Designing a minibinder against a WapI family immunity protein from Coprobacillaceae

Target sequence, possibly a single domain of the protein: MWLNLCPQGVFFSIKIEDYLPVKNGKMYSNVNWTKVSCKIKCGDFINYSANREEIFFSVEVDEFKSYLKNYLKFELDEDIRGYSFTEPYLDIDFWTFSKELWMNINIRIINKDNELTRHYFKVSLSNEDVNYLYLYLCLITNEISENDHRIREMINKKIITEKTVLD

Starting binder: SLLDKAVEIIDSNSVDNLDKLREDMVALLKGYSLDDVKILIQQAKRYRKEDSLTNDTRKKVRSVIITMYIYLEEEEN

This is the structural model for those sequences.
Amino acid sequence: MWLNLCPQGVFFSIKIEDYLPVKNGKMYSNVNWTKVSCKIKCGDFINYSANREEIFFSVEVDEFKSYLKNYLKFELDEDIRGYSFTEPYLDIDFWTFSKELWMNINIRIINKDNELTRHYFKVSLSNEDVNYLYLYLCLITNEISENDHRIREMINKKIITEKTVLD
Amino acid sequence: SLLDKAVEIIDSNSVDNLDKLREDMVALLKGYSLDDVKILIQQAKRYRKEDSLTNDTRKKVRSVIITMYIYLEEEEN
Repeated sequence: MWLNLCPQGVFFSIKIEDYLPVKNGKMYSNVNWTKVSCKIKCGDFINYSANREEIFFSVEVDEFKSYLKNYLKFELDEDIRGYSFTEPYLDIDFWTFSKELWMNINIRIINKDNELTRHYFKVSLSNEDVNYLYLYLCLITNEISENDHRIREMINKKIITEKTVLD
Repeated sequence: SLLDKAVEIIDSNSVDNLDKLREDMVALLKGYSLDDVKILIQQAKRYRKEDSLTNDTRKKVRSVIITMYIYLEEEEN
């Protein structure tokens, strides 16, 4: 299932598959890759897609879910004002600033000559969007089911869909 | 800083011997709290994204990040 958001007019769709929970896990399962599909579109200037790429570790999905929960509760530690994922080529970083959550997106391509090209933009997420993202992470990590009332509401509003709304 | 010590270990190890890199990192981590290791993980992720790094250095930093996650899981159990 895809999550579909449109913060500040930037379409952002993501599907996270193959999550392997850390609970009961030995050290190896802690770092298993999820498979991430992503579509990002802003007018005619940005049109990016990824299909089942290794972008997030399962442990990073757990950490990010916890970060968003603490953000929504206003309980972030002063030393933890952001969250970063490991992969640099589709680089999605989150930072709190002025009580808002900012999503920074860097799309990086390194050619065989070690020359880096990139497309950078940032958008603020409303607390409503952050809550949708948090609930989506709860769904994909099996903390809540598709039958949860909040997930069903997101499905009815097409915030969660079987296919990305960016087609 | 702890990140500087981690970078020194990364730079002193070959991408062809990731086992030694992991062993040297574990030895470093034993001198620090688990909270310090969590902070280092986020610092290493930001470091890995610097435009000036070679592909070989990026591979070594990824291996170090994986090592630190494994270390945290083992120490929390």

All structures and binding outcomes here were predicted by a model, and none was measured in an experiment.

The first mutant, K45A+D51Y+R62W+E74D, was strongly disfavored by the calculation and could not be placed reliably on the target. In the starting binder, K45 on helix 3 had formed salt bridges with target E60 and E63, and loop residue D51 had paired with target R108 and R118. Losing these charges probably mattered more than altering the lighter contacts of R62 and E74 on helix 4.

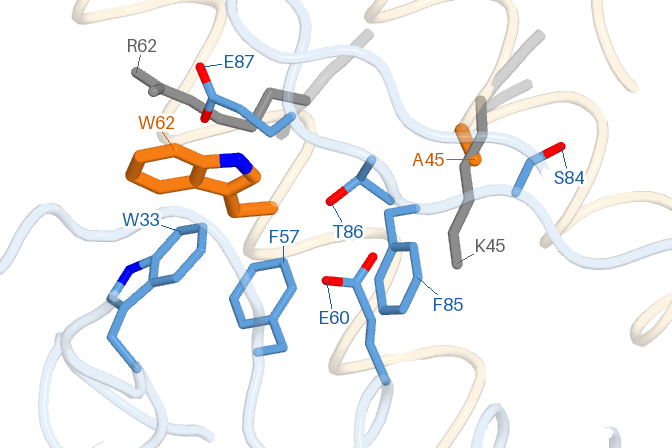
K45A and R62W near target W33, E60 and T86, with old side chains in gray, new ones in orange and target residues in blue. Here and below, any dashes link polar atoms that lie close in one sampled model; the text counts only contacts that most of the models share.

R58K+I70A+E73L+E74L, all on helix 4, was expected to hurt binding. A70 and L73 found nonpolar contacts with target Y28 and V22, but E73's hydrogen bond to target N30 and E74's contact with target M27 disappeared. Binder K45 also lost its salt bridge to target E63, so the new packing seemingly came at a cost elsewhere.

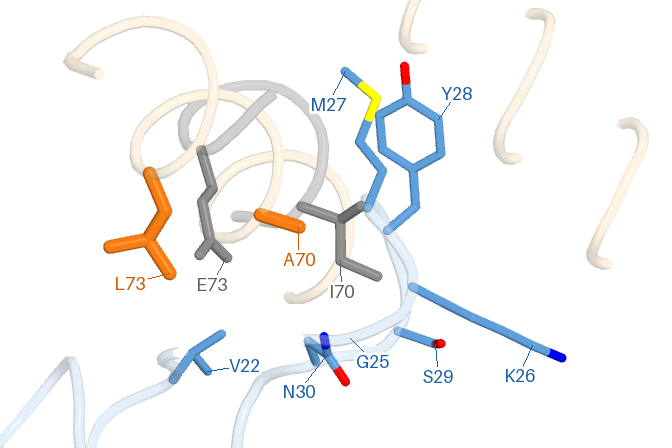
E73L and I70A near target V22, Y28 and N30.

I66Y+E74M was less likely to bind, by the model, and had no dependable pose. Binder I66 had nestled against target V31 and F57, where a larger, more polar tyrosine may fit poorly, although the effect of E74M could not be separated.

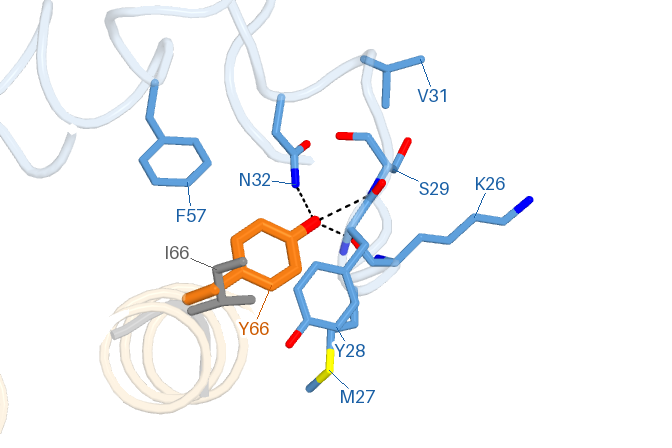
I66Y near target V31 and F57.

R58Y+I65W+Y69H+E73L was computed to be very unfavorable, leaving the binding mode uncertain. Of these helix 4 residues, Y69 had done the most, lying against target V31, V59 and E60 and hydrogen bonding to target E63. A shorter histidine might not span that surface.

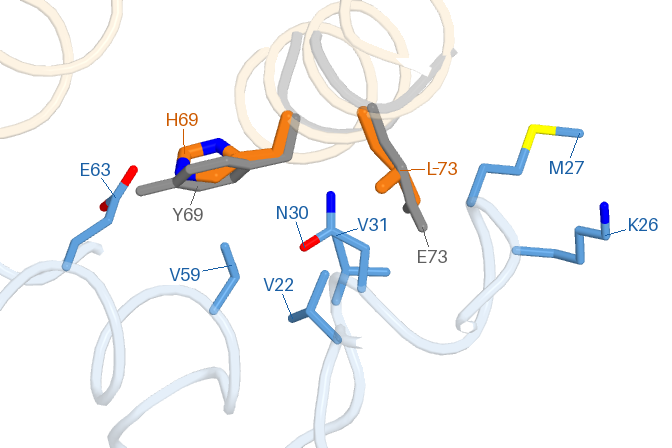
Y69H and E73L, overlaid on the starting pose, near target N30, V31 and E63.

Y69V alone was expected to hurt greatly, and again no reliable complex emerged. This mutation isolated the tyrosine's importance. Valine is hydrophobic too, but lacks both the ring's reach and the hydroxyl that can bond to target E63.

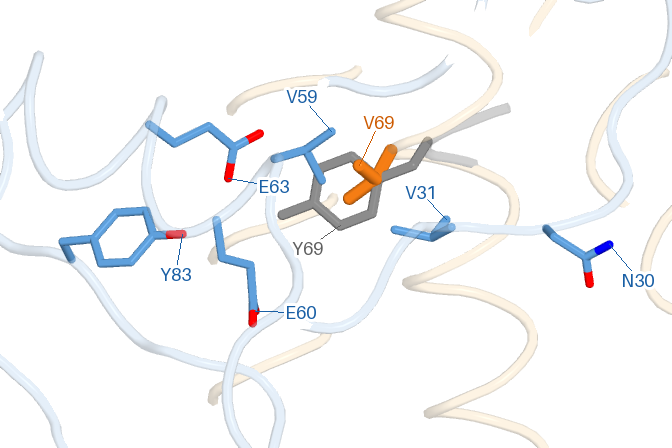
Y69V near target V31, V59 and E63.

With K45Y+R46M+I66T+E74Q, the model found binding far less likely and settled on no convincing pose. Besides its salt bridges, binder K45 had hydrogen bonded to target Y83 and the backbone of target S84, a network that tyrosine would struggle to reproduce. Threonine at 66 also put a polar group where isoleucine had met a hydrophobic patch.

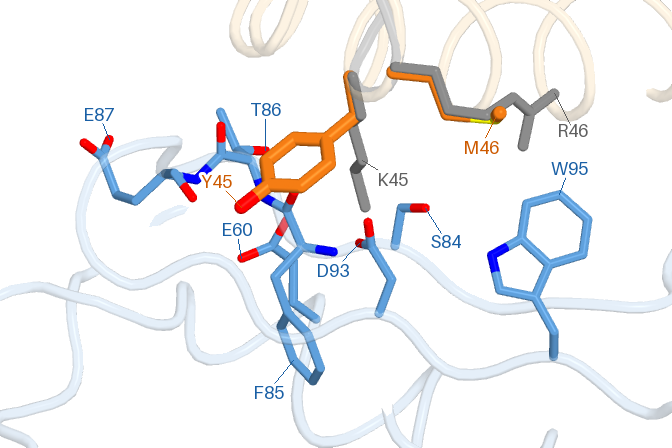
K45Y and R46M, overlaid on the starting pose, near target E60, S84 and W95.

E76Q made essentially no difference to predicted binding. Neither side chain, at the end of helix 4, kept contact with the target, and the starting binder remained the current lead.

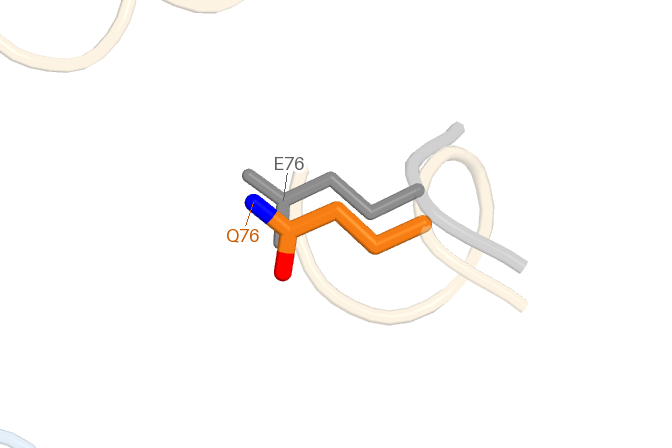
E76Q, with no target residue close enough to be drawn.

K60L+I70Q+E75M+E76Q was favored by the calculation and became the current lead. Whereas I70 had only grazed target M27 and N30, Q70 rested against target V31, and binder E73 gained a hydrogen bond to the backbone of target G25. The other mutated positions stayed clear of the target. Q70 was therefore a plausible contributor, but it was not tested alone.

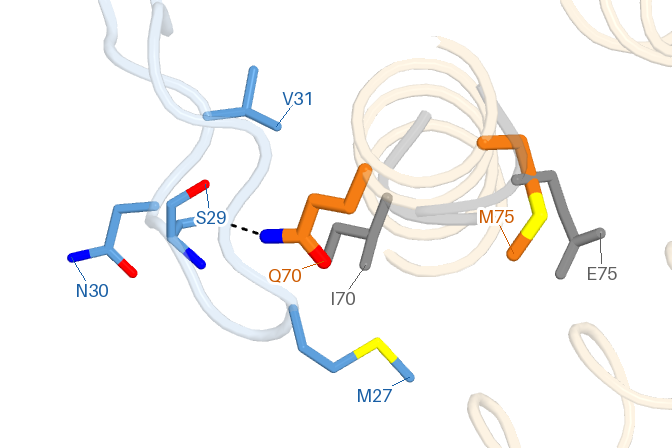
I70Q and E75M, with target M27, N30 and V31.

R46E+R48M+Y69L+E73D was much less likely to bind than the current lead, by the model, and its placement was unreliable. It removed Y69 along with R48 on helix 3, which had hydrogen bonded to the backbone of target T86. Neither leucine nor methionine can make the side-chain hydrogen bonds of the residue it replaced.

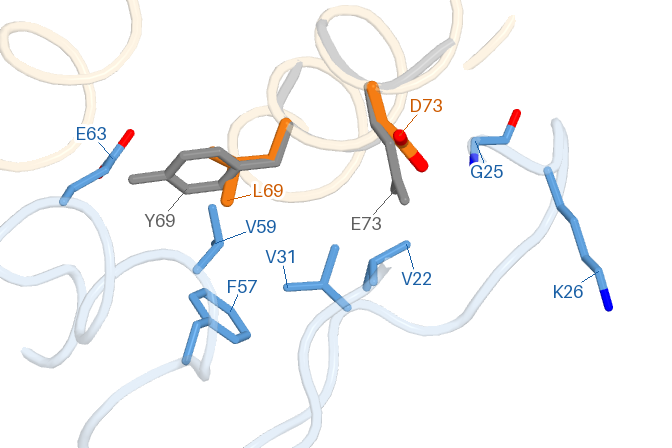
Y69L and E73D, overlaid on the current lead's pose, near target G25, V59 and E63.

K38I was computed to be highly favorable and was carried forward. The lysine, on helix 3, had made no lasting target contact, and the isoleucine only brushed target Y28. However, binder Y69 and L72 now also lay against Y28, while binder E73 moved from target V22 and G25 to K26. A nonpolar residue at 38 may help the target's Y28 loop settle against the binder, an indirect effect that would explain more than its own faint contact does.

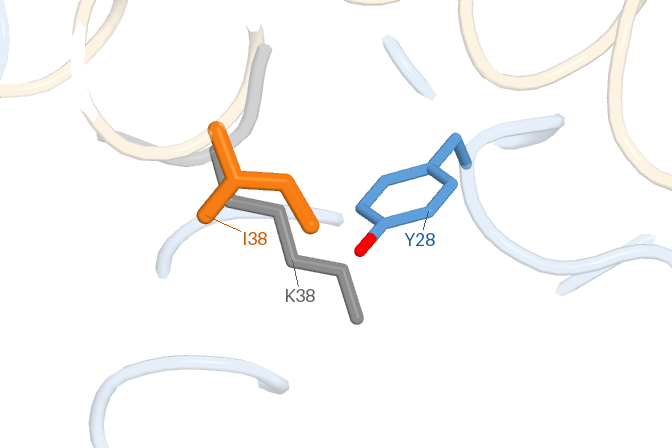
K38I beside target Y28.

The calculation disfavored R48Y. Tyrosine preserved the packing against target T86 and P88, but gave up arginine's hydrogen bond to the T86 backbone and its salt bridge with target E87. Shape alone apparently did not suffice here.

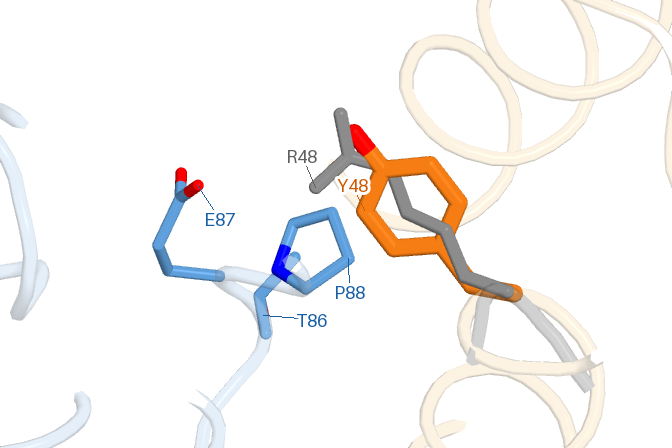
R48Y near target T86, E87 and P88.

R46K+R62L was expected to help, and this mutant became the current lead. Position 46 stayed at the fringe, lightly touching target S84. R62 had only skimmed target W33, T86 and E87, whereas L62 sat against target F57, which binder I66 also contacted. Leucine suits an aromatic neighbor and was the likelier source of the gain, though the mutations were not separated.

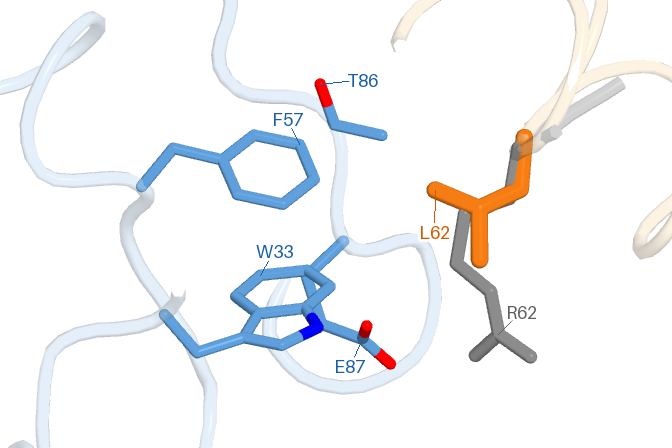
R62L near target W33 and F57.

For I38G+K49R+D51E+Y69F, the computed effect was strongly unfavorable. R49 kept the lysine's salt bridges to target D91 and D93, but E51 paired only with target R118, losing R108. F69 lacked the hydroxyl for target E63, and neither it nor G38 touched target Y28. Binder K45 also lost its bonds to target E63 and Y83. Even chemically conservative swaps may thus have contributed to the loss.

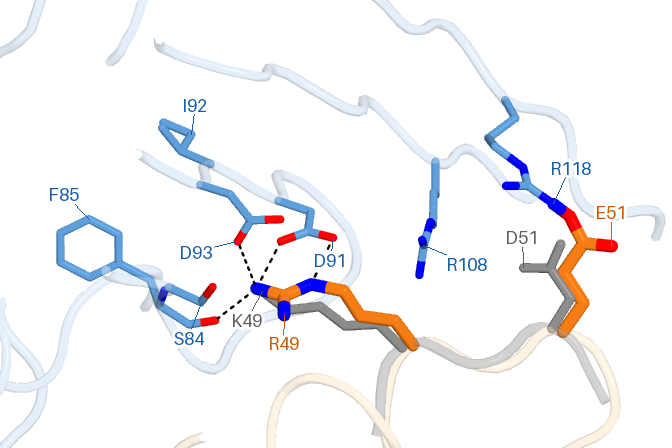
K49R and D51E near target D91, D93, R108 and R118.

K49E+D51F was expected to hurt severely. On helix 3, E49 placed a negative charge beside target D91 and D93, replacing attraction with probable repulsion. F51 leaned on target R118 but could not replace the aspartate's salt bridges, and binder R48 lost its pairing with target E87.

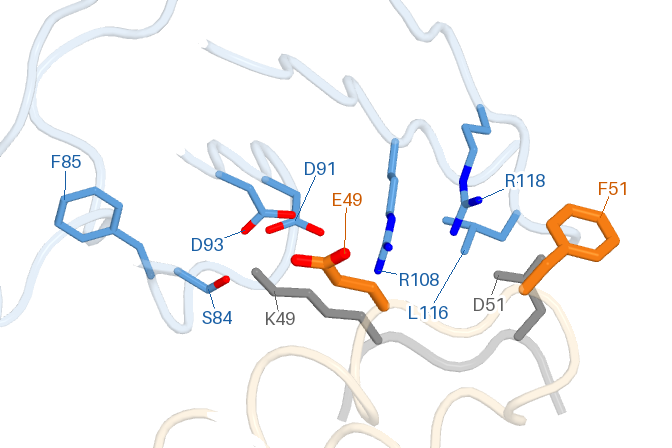
K49E and D51F near target D91, D93, R108 and R118.

L72I was computed to be about neutral and was not kept. Both side chains reached from helix 4 to target Y28, suggesting that this contact tolerates a change in branching.

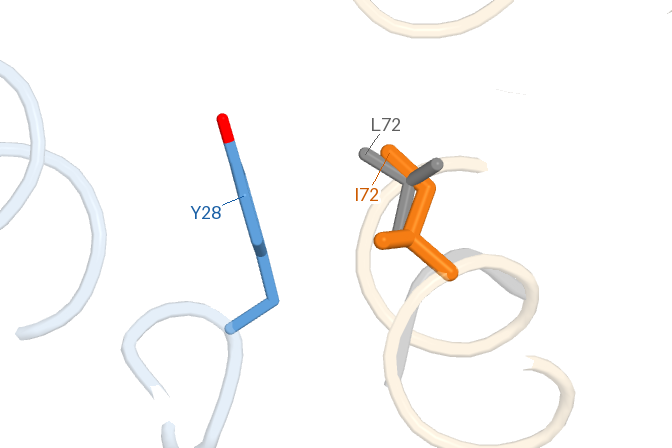
L72I beside target Y28.

K45R+I65L was heavily disfavored by the calculation. The binder shifted, with R45 engaging target E53 and Y89 instead of E60, E63 and the Y83 strand, while binder Q42 lost its hold on that strand. Position 65 made only marginal contact before and after. Arginine's bulkier tip may not fit the lysine's site, although I65L could share responsibility.

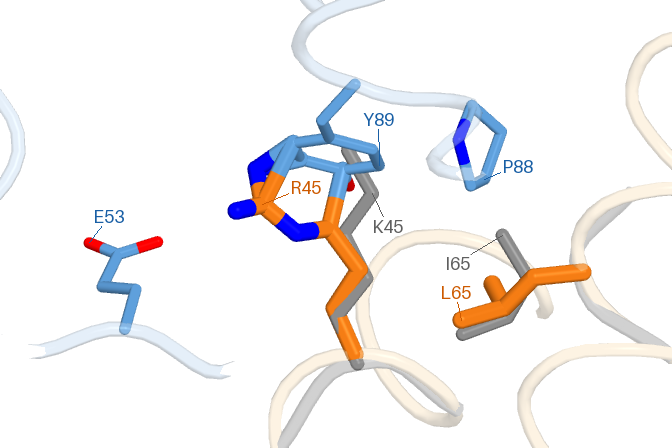
K45R and I65L near target E53, P88 and Y89, with the earlier binder overlaid on the mutant's pose.

The best design overall carried K38I+R46K+K60L+R62L+I70Q+E75M+E76Q. It had a confidently modelled interface and was far more likely to bind than the starting binder, by the model.

Its sequence: SLLDKAVEIIDSNSVDNLDKLREDMVALLKGYSLDDVIILIQQAKKYRKEDSLTNDTRKLVLSVIITMYQYLEEMQN

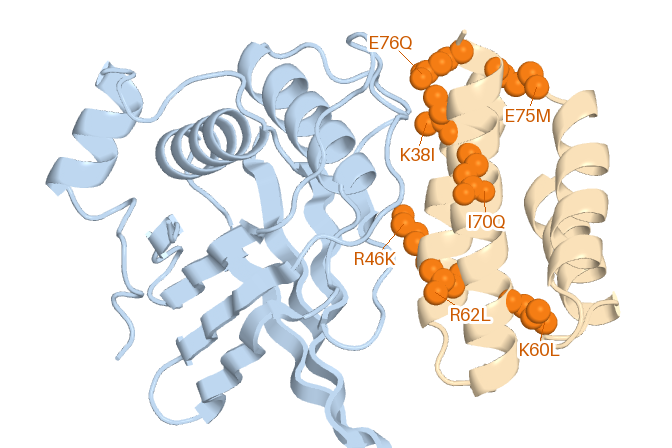
The whole final complex, with the target in pale blue, the binder in pale orange and side chains that differ from the start as orange spheres.

Against this target, the predictions favor matched charges along binder helix 3 and the following loop. That means lysine at 45 for target E60 and E63, arginine at 48 for target T86 and E87, a positive residue at 49 for target D91 and D93, and aspartate at 51 for target R108 and R118. Binder Q42, K45 and K49 also hydrogen bond to the backbone of the target strand at S84 and F85.

On helix 4, the predictions favor aliphatic residues at 62 and 66 against the target's F57 and V31 patch, and tyrosine at 69 to combine packing with a hydrogen bond to target E63. Target Y28 appears to suit nonpolar company, from isoleucine at binder position 38 and leucine or isoleucine at 72. The changes to avoid, by the model, are replacing Y69, trading the paired charges for hydrophobic bulk, and placing an acid at 49. Every mutant that altered K45 was also disfavored, even with the charge retained. The predicted gains came from peripheral positions while this core stayed intact.